Biochemist: What surface does this minibinder cover on its target, the DUF4314 domain-containing protein from Bacillota?

The target sequence is: MNGFPSQKEVKKIKEQYPKGTRIELISMNDPYSSIEPGTKGTVENIDDIGTLHMKWDNGRTLGVVPGEDSFKVISKPPEESMKQEQSMGGMSM

The 67-residue starting binder is: QKITEQQVRDFMSMVYRRIIKEYLERKLRKLLKGDDDDDDDDEIEEFFKRELKKYMKKYKELLEKLQ

Modelled complex:
Amino acid sequence: MNGFPSQKEVKKIKEQYPKGTRIELISMNDPYSSIEPGTKGTVENIDDIGTLHMKWDNGRTLGVVPGEDSFKVISKPPEESMKQEQSMGGMSM
Amino acid sequence: QKITEQQVRDFMSMVYRRIIKEYLERKLRKLLKGDDDDDDDDEIEEFFKRELKKYMKKYKELLEKLQ
Repeated sequence: MNGFPSQKEVKKIKEQYPKGTRIELISMNDPYSSIEPGTKGTVENIDDIGTLHMKWDNGRTLGVVPGEDSFKVISKPPEESMKQEQSMGGMSM
Repeated sequence: QKITEQQVRDFMSMVYRRIIKEYLERKLRKLLKGDDDDDDDDEIEEFFKRELKKYMKKYKELLEKLQ
């Protein structure tokens, strides 16, 4: 088609970066008004062409494009809340 | 609910980067290859129009919140 990801790839992106995912920007390939490297933000939603719509901690909303921009995941929203055994060392002692 | 002018500019930047830039680059590549009146243009135009329409609808909503 063009430079856009397929619907299959978009679905994968939505699964990788669900709403609430925290990321830190490493670099942005945007000549217009990039976000400063090191800025942290939260994923608000993923659109139908695979863009991460952001709410950056500085109030900006400029989106991130997986595969073009460089970023790292800081944390993800809780997927499972049934596990409450975080301190495993005390159970069998 | 109010938004800032910077948030509107961020949205417009995204429209340009994701929709307009990609479409224009594709059209230019076809032009440079010497083929420009193919039926392929109808598929690309429909895809572009559809995605742009989604973004323009959001843009109108943002402008209402800016007031």

Structural biologist: It lays two helices over a patch of strands and loops. There the target offers hydrophobic F4, I49, L62 and V65, acidic D47, D48, E68 and D69, and basic R60. Every structure and effect on binding here is a computed guess, presumably sensible but not measured.

Biochemist: Taking that binder as the parent sequence, how does a mutant with R17V, E22H and Y55Q fare?

Structural biologist: It ranks lower. In the parent sequence, R17 forms salt bridges with target E68 and D69, E22 rests against target F4, and Y55 hydrogen-bonds to target D47 while touching I49. The mutant cannot be placed reliably. Losing the salt bridges and the ring may outweigh any relief of repulsion between binder E22 and target E68, but the mutations aren't separated.

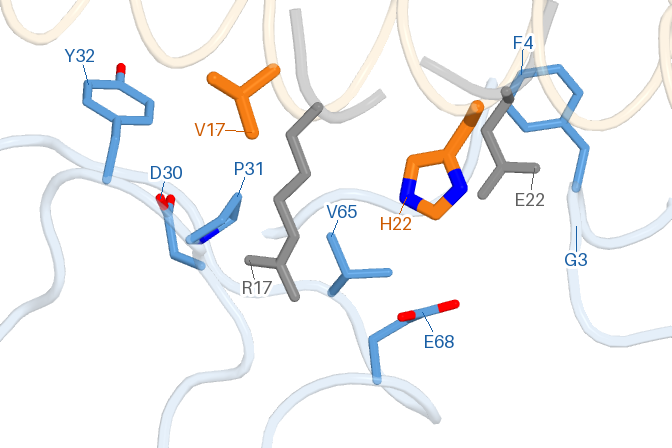
R17V and E22H, with old side chains gray and new ones orange, are shown near target F4, V65 and E68 in blue. Only one of the repeated predictions is pictured each time, with dashes for its possible hydrogen bonds; the text follows the consensus of the predictions, so the two can differ.

Biochemist: What about R18Q alone?

Structural biologist: That is a predicted loss. From the first helix, R18 hydrogen-bonds to target T51 and the I49 backbone, and lies against I49 and V65. With glutamine, no dependable binding mode emerges. It can donate hydrogen bonds, but probably lacks the reach or charge needed here.

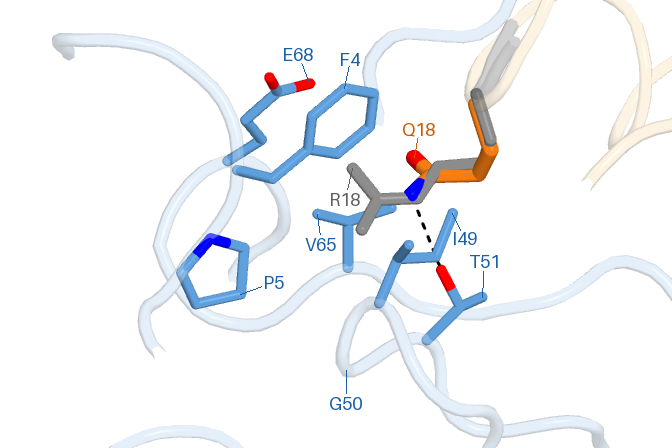
R18Q is shown with target I49, T51, V65 and E68.

Biochemist: And M14W with F47W?

Structural biologist: The calculation disfavors the pair. Binder M14 sits against target T51 and H53, and F47, on the second helix, against target F4 and I49. The mutant's placement is uncertain. Tryptophan may be too bulky at either site, or both.

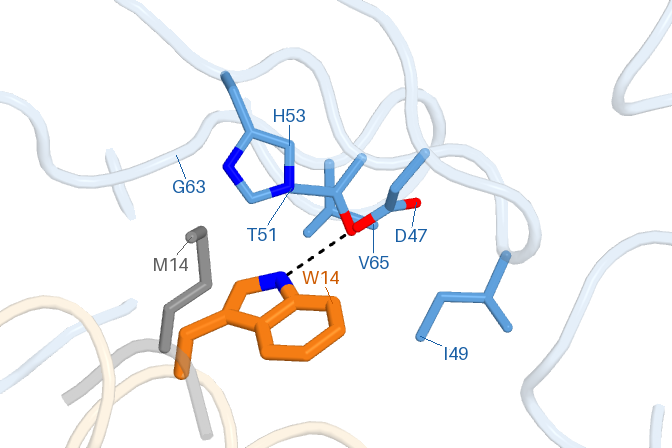
M14W appears beside target T51, H53 and G63.

Biochemist: How do D10E, E46K and K58I do together?

Structural biologist: They are inferior by the score, with no convincing arrangement on the target. Binder D10 nestles against the target's R60, T61 and L62, pairing with the R60 charge and hydrogen-bonding to the T61 backbone. Binder E46 has no lasting contact and K58 only grazes target N45, so I suspect glutamate's extra carbon spoils the fit at position 10.

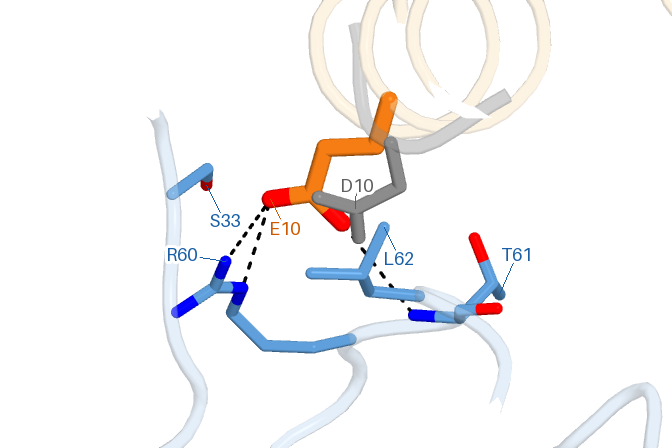
D10E is drawn with target R60, T61 and L62.

Biochemist: What happens with D10R and K58E?

Structural biologist: This mutant also ranks lower, and its position is unresolved. Arginine would replace the salt bridge to target R60 with like charges facing each other. That is a plausible cause, though the peripheral binder K58 changes too.

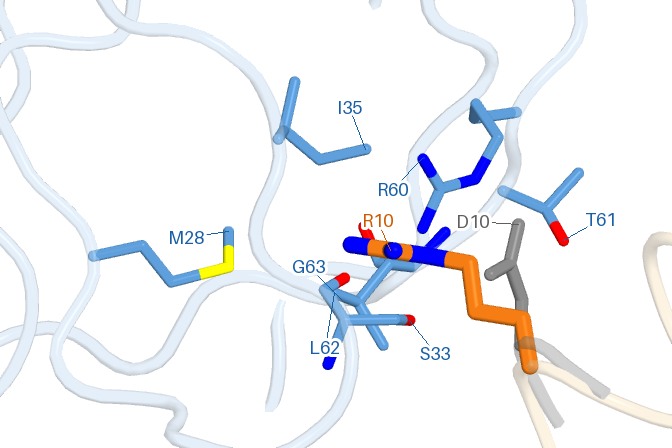
The D10R mutant is laid onto the earlier design's pose, near target R60, T61 and L62.

Biochemist: And Q6T, M14S and K54W?

Structural biologist: Another predicted loss. Binder Q6 leans on target R60, M14 covers target T51 and H53, and K54 forms a salt bridge with target D48. Shortening the first two and neutralizing the third could each matter, and there is no trustworthy complex to tell them apart.

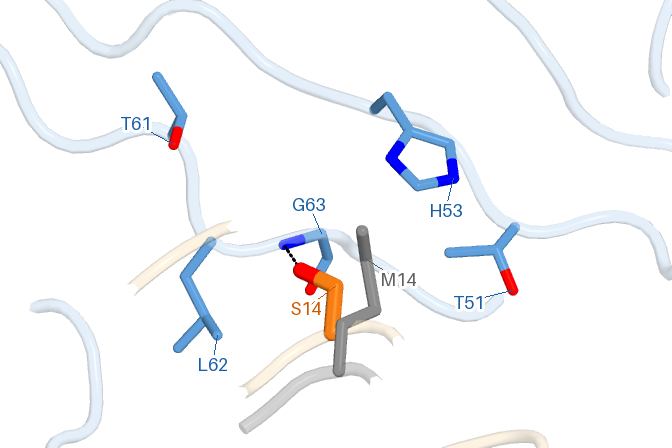
M14S is shown near target T51, H53 and L62.

Biochemist: What does S13W do?

Structural biologist: It ranks higher and enters the parent sequence. Serine, on the first helix, only brushes target S33 and L62. Tryptophan lies against D30, Y32 and L62 and hydrogen-bonds to D30, so its broad ring probably fills unused space. Binder Q7 and D10 also gain hydrogen bonds to target T61 and L62, respectively, although M14 loses its packing with target T51, and R18 with I49.

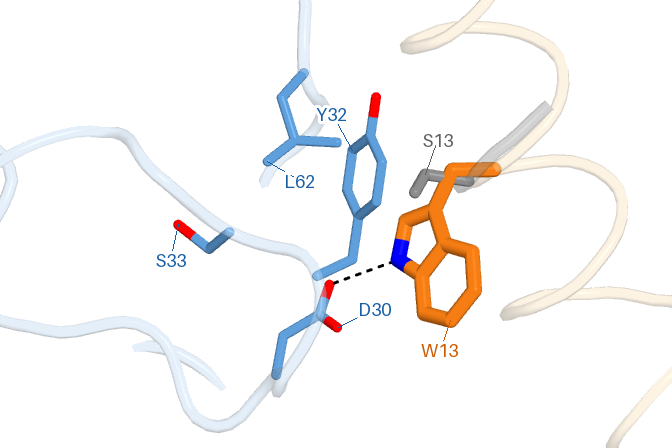
S13W appears with target D30, Y32, S33 and L62.

Biochemist: With W13 in place, how does K54Y compare?

Structural biologist: It ranks far lower. Tyrosine cannot replace the lysine's salt bridge to target D48, and the binder no longer has a well-defined seat. Since this mutation stands alone, it suggests that positive charge matters at this spot on the second helix.

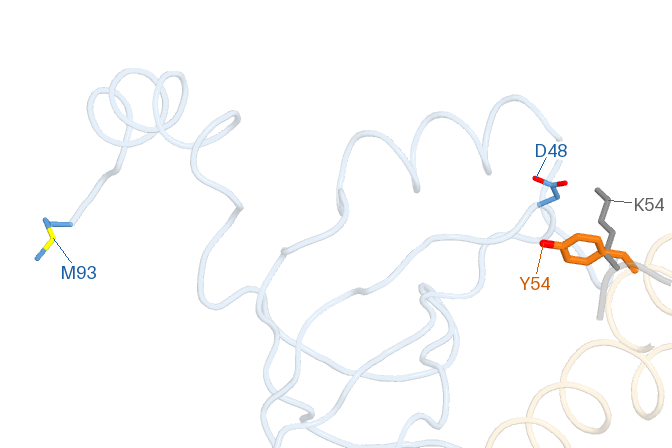
K54Y is drawn with target D48 and M93.

Biochemist: What about Q6R, F11L and I44A?

Structural biologist: They bring a large predicted loss. Binder Q6 now hydrogen-bonds to target Y32 as well as touching R60, while F11 skims target H53 and I44 has no persistent contact. An arginine beside R60 might be repelled, but with several mutations and no reliable geometry, that remains conjecture.

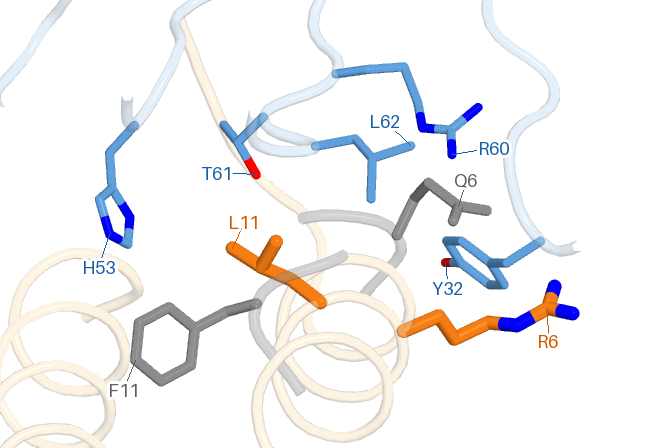
Q6R and F11L are laid onto the earlier design's pose, with target Y32, H53 and R60.

Biochemist: And R18M with I19M?

Structural biologist: That mutant is strongly disfavored, and the prediction cannot settle where it sits. Methionine could mimic R18's packing against target V65, but not its hydrogen bonds to T51 and the I49 backbone. Binder I19 hardly reaches target F4 and I49. Taken with R18Q, this points toward a need for arginine's long, charged side chain.

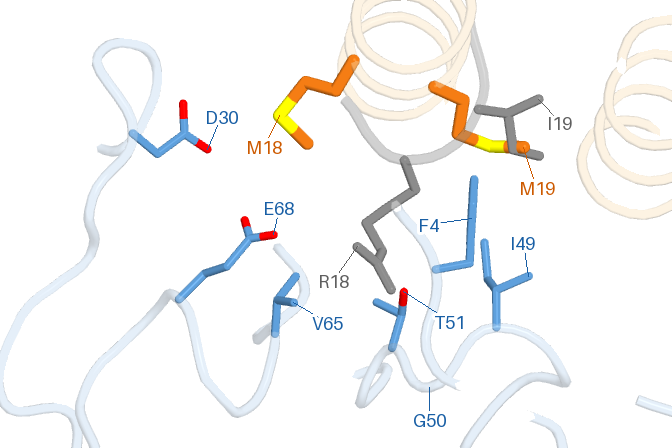
R18M and I19M are overlaid on the earlier design's pose, near target F4, I49, T51 and V65.

Biochemist: How do I44V and E51Q fare?

Structural biologist: They give a predicted gain, and both carry forward. On the second helix, E51 touches target I49 but sits close to the like charge of D48. Glutamine keeps the contact without the charge, which likely relieves repulsion. Binder position 44 has no stable contact before or after, though V44 could still contribute.

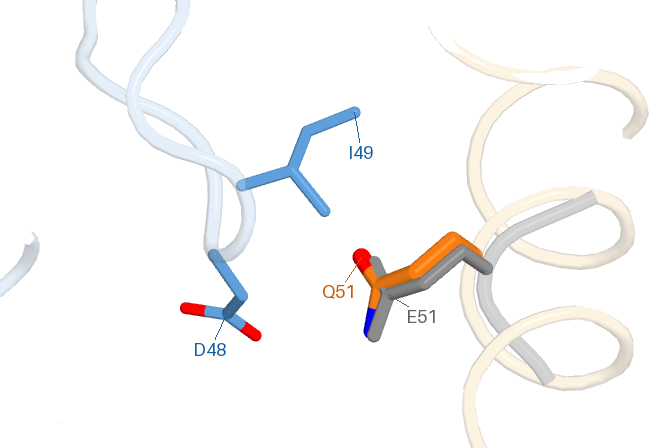
E51Q is shown beside target D48 and I49.

Biochemist: What about R9L and Y59L?

Structural biologist: The mutant is superior by the score and becomes the parent sequence. Binder R9 has a backbone hydrogen bond to target Y32, whereas L9 merely grazes that residue. Position 59 stays off the target, but binder Y55 gains a hydrogen bond to target T51. The helices may seat a little differently, though neither mutation can take the credit alone.

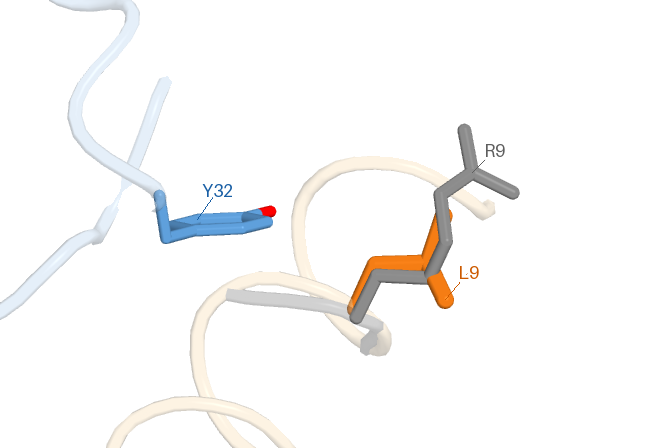
R9L appears next to target Y32.

Biochemist: And Q1S, I3V and K27L?

Structural biologist: The calculation favors them, so all three are kept. Positions 1 and 3 lie in the binder's opening loop and 27 in its first helix. None holds a contact with the target before or after, so the contacts don't explain the gain.

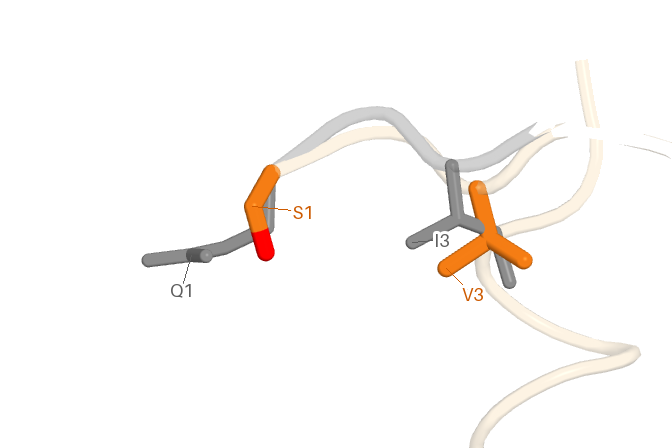
Q1S and I3V are shown with no target residue close enough to draw.

Biochemist: What comes of L9R, W13S and K54Y?

Structural biologist: A large predicted loss. W13 spreads across target D30, P31, Y32 and L62, whereas serine only hydrogen-bonds to D30 and touches Y32. Y54 gives up the salt bridge to target D48, and R9 makes no lasting contact. Binder Q6 and D10 also lose hydrogen bonds to Y32, and R17 its salt bridge to D30. Tryptophan may organize that whole patch, but K54Y is costly alone, so the blame can't be apportioned.

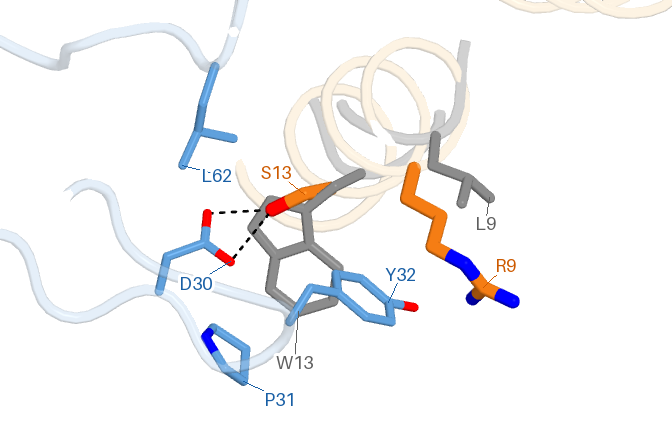
W13S and L9R are drawn with target D30, P31, Y32 and L62.

Biochemist: How does E5K compare?

Structural biologist: It ranks about the same and isn't kept. Neither side chain at this first-helix position engages the target, which may be why reversing the charge matters so little.

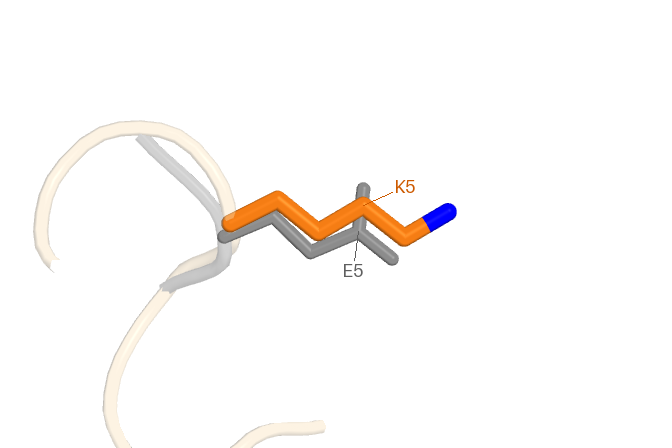
E5K is shown without any target residue in drawing range.

Biochemist: And R26F with D40E?

Structural biologist: The score is essentially unchanged, so the parent sequence stays. Binder position 26 is in the first helix and 40 in a loop, and neither has a consistent target partner in either form.

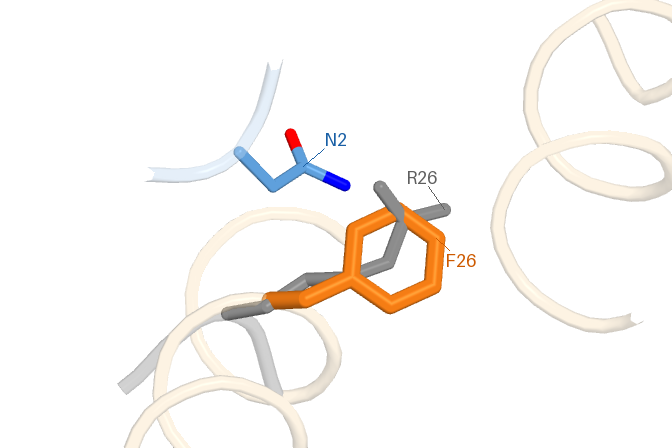
R26F appears with target N2.

Biochemist: What does F47R do?

Structural biologist: It is far inferior by the score. Phenylalanine lies against the target's hydrophobic F4 and I49. Arginine instead hydrogen-bonds to the backbones of target P5 and D48 and touches target Q7. Binder I19 and V44 pick up packing with I49 and F4, respectively, while Y55 loses its hydrogen bond to target T51. The new contacts apparently don't compensate for putting a charge where a nonpolar ring fits.

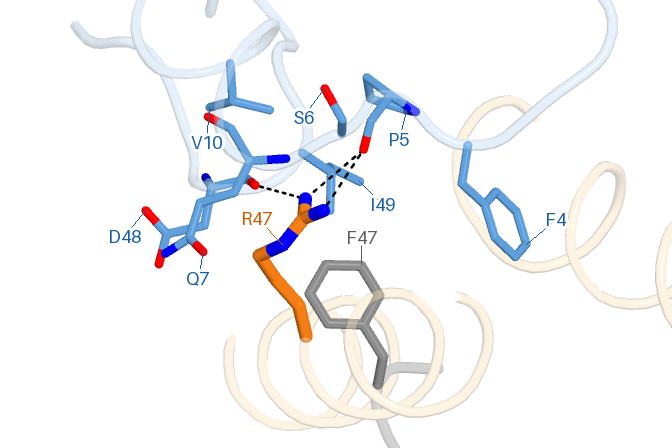
F47R is shown among target F4, P5, Q7, D48 and I49.

Biochemist: How about V15F, D40E and D42E?

Structural biologist: They rank about level with the parent sequence and aren't carried forward. None of these binder positions engages the target directly, before or after. Binder R18 gains a salt bridge with target E68, and both R18 and I19 gain packing against I49, but Y55 loses its hydrogen bond to target T51. Those shifts may cancel.

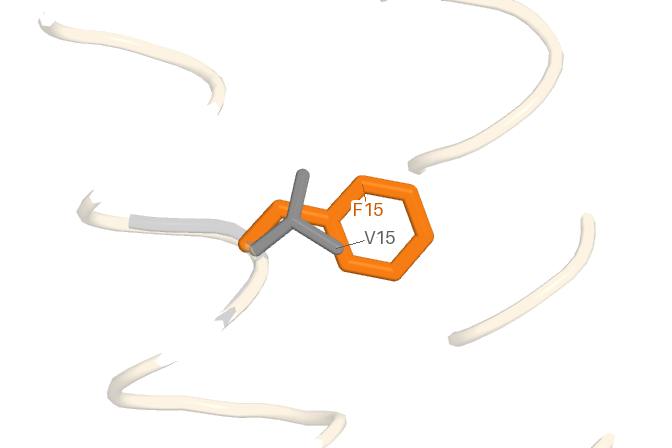
V15F is drawn with no target residue near enough to include.

Biochemist: Which design is best overall, then?

Structural biologist: The one carrying Q1S, I3V, R9L, S13W, K27L, I44V, E51Q and Y59L. It ranks far higher than the start, and its interface is predicted with confidence.

Its sequence is: SKVTEQQVLDFMWMVYRRIIKEYLERLLRKLLKGDDDDDDDDEVEEFFKRQLKKYMKKLKELLEKLQ

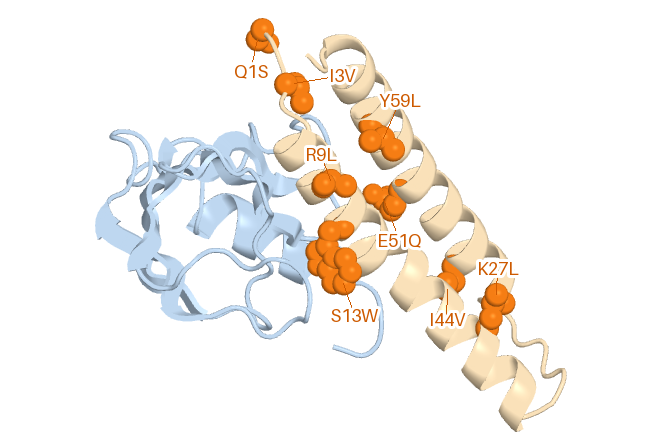
The whole final complex shows the target in pale blue and the binder in pale orange, with side chains that differ from the start as orange spheres.

Biochemist: So what does this target want from a binder?

Structural biologist: The predictions favor nonpolar packing bordered by matched charges. Single mutations give the clearest evidence: tryptophan at binder position 13 against target D30, P31, Y32 and L62; arginine at 18 reaching T51 and the I49 backbone; phenylalanine at 47 on F4 and I49; and lysine at 54 opposite D48.

With less certainty, because the mutations come in groups, they favor glutamine at 6 by target Y32, a short acid at 10 by R60, methionine at 14 on L62 and G63, and arginine at 17 among D30, E68 and D69. On the second helix, they prefer neutral glutamine at 51 against I49, and tyrosine at 55 hydrogen-bonding to D47 and T51.

They argue against placing like charges beside target R60 or D48, removing the positive charge of binder R18 or K54, and trading the ring that covers target F4 and I49 for a charged side chain, even one that makes new hydrogen bonds.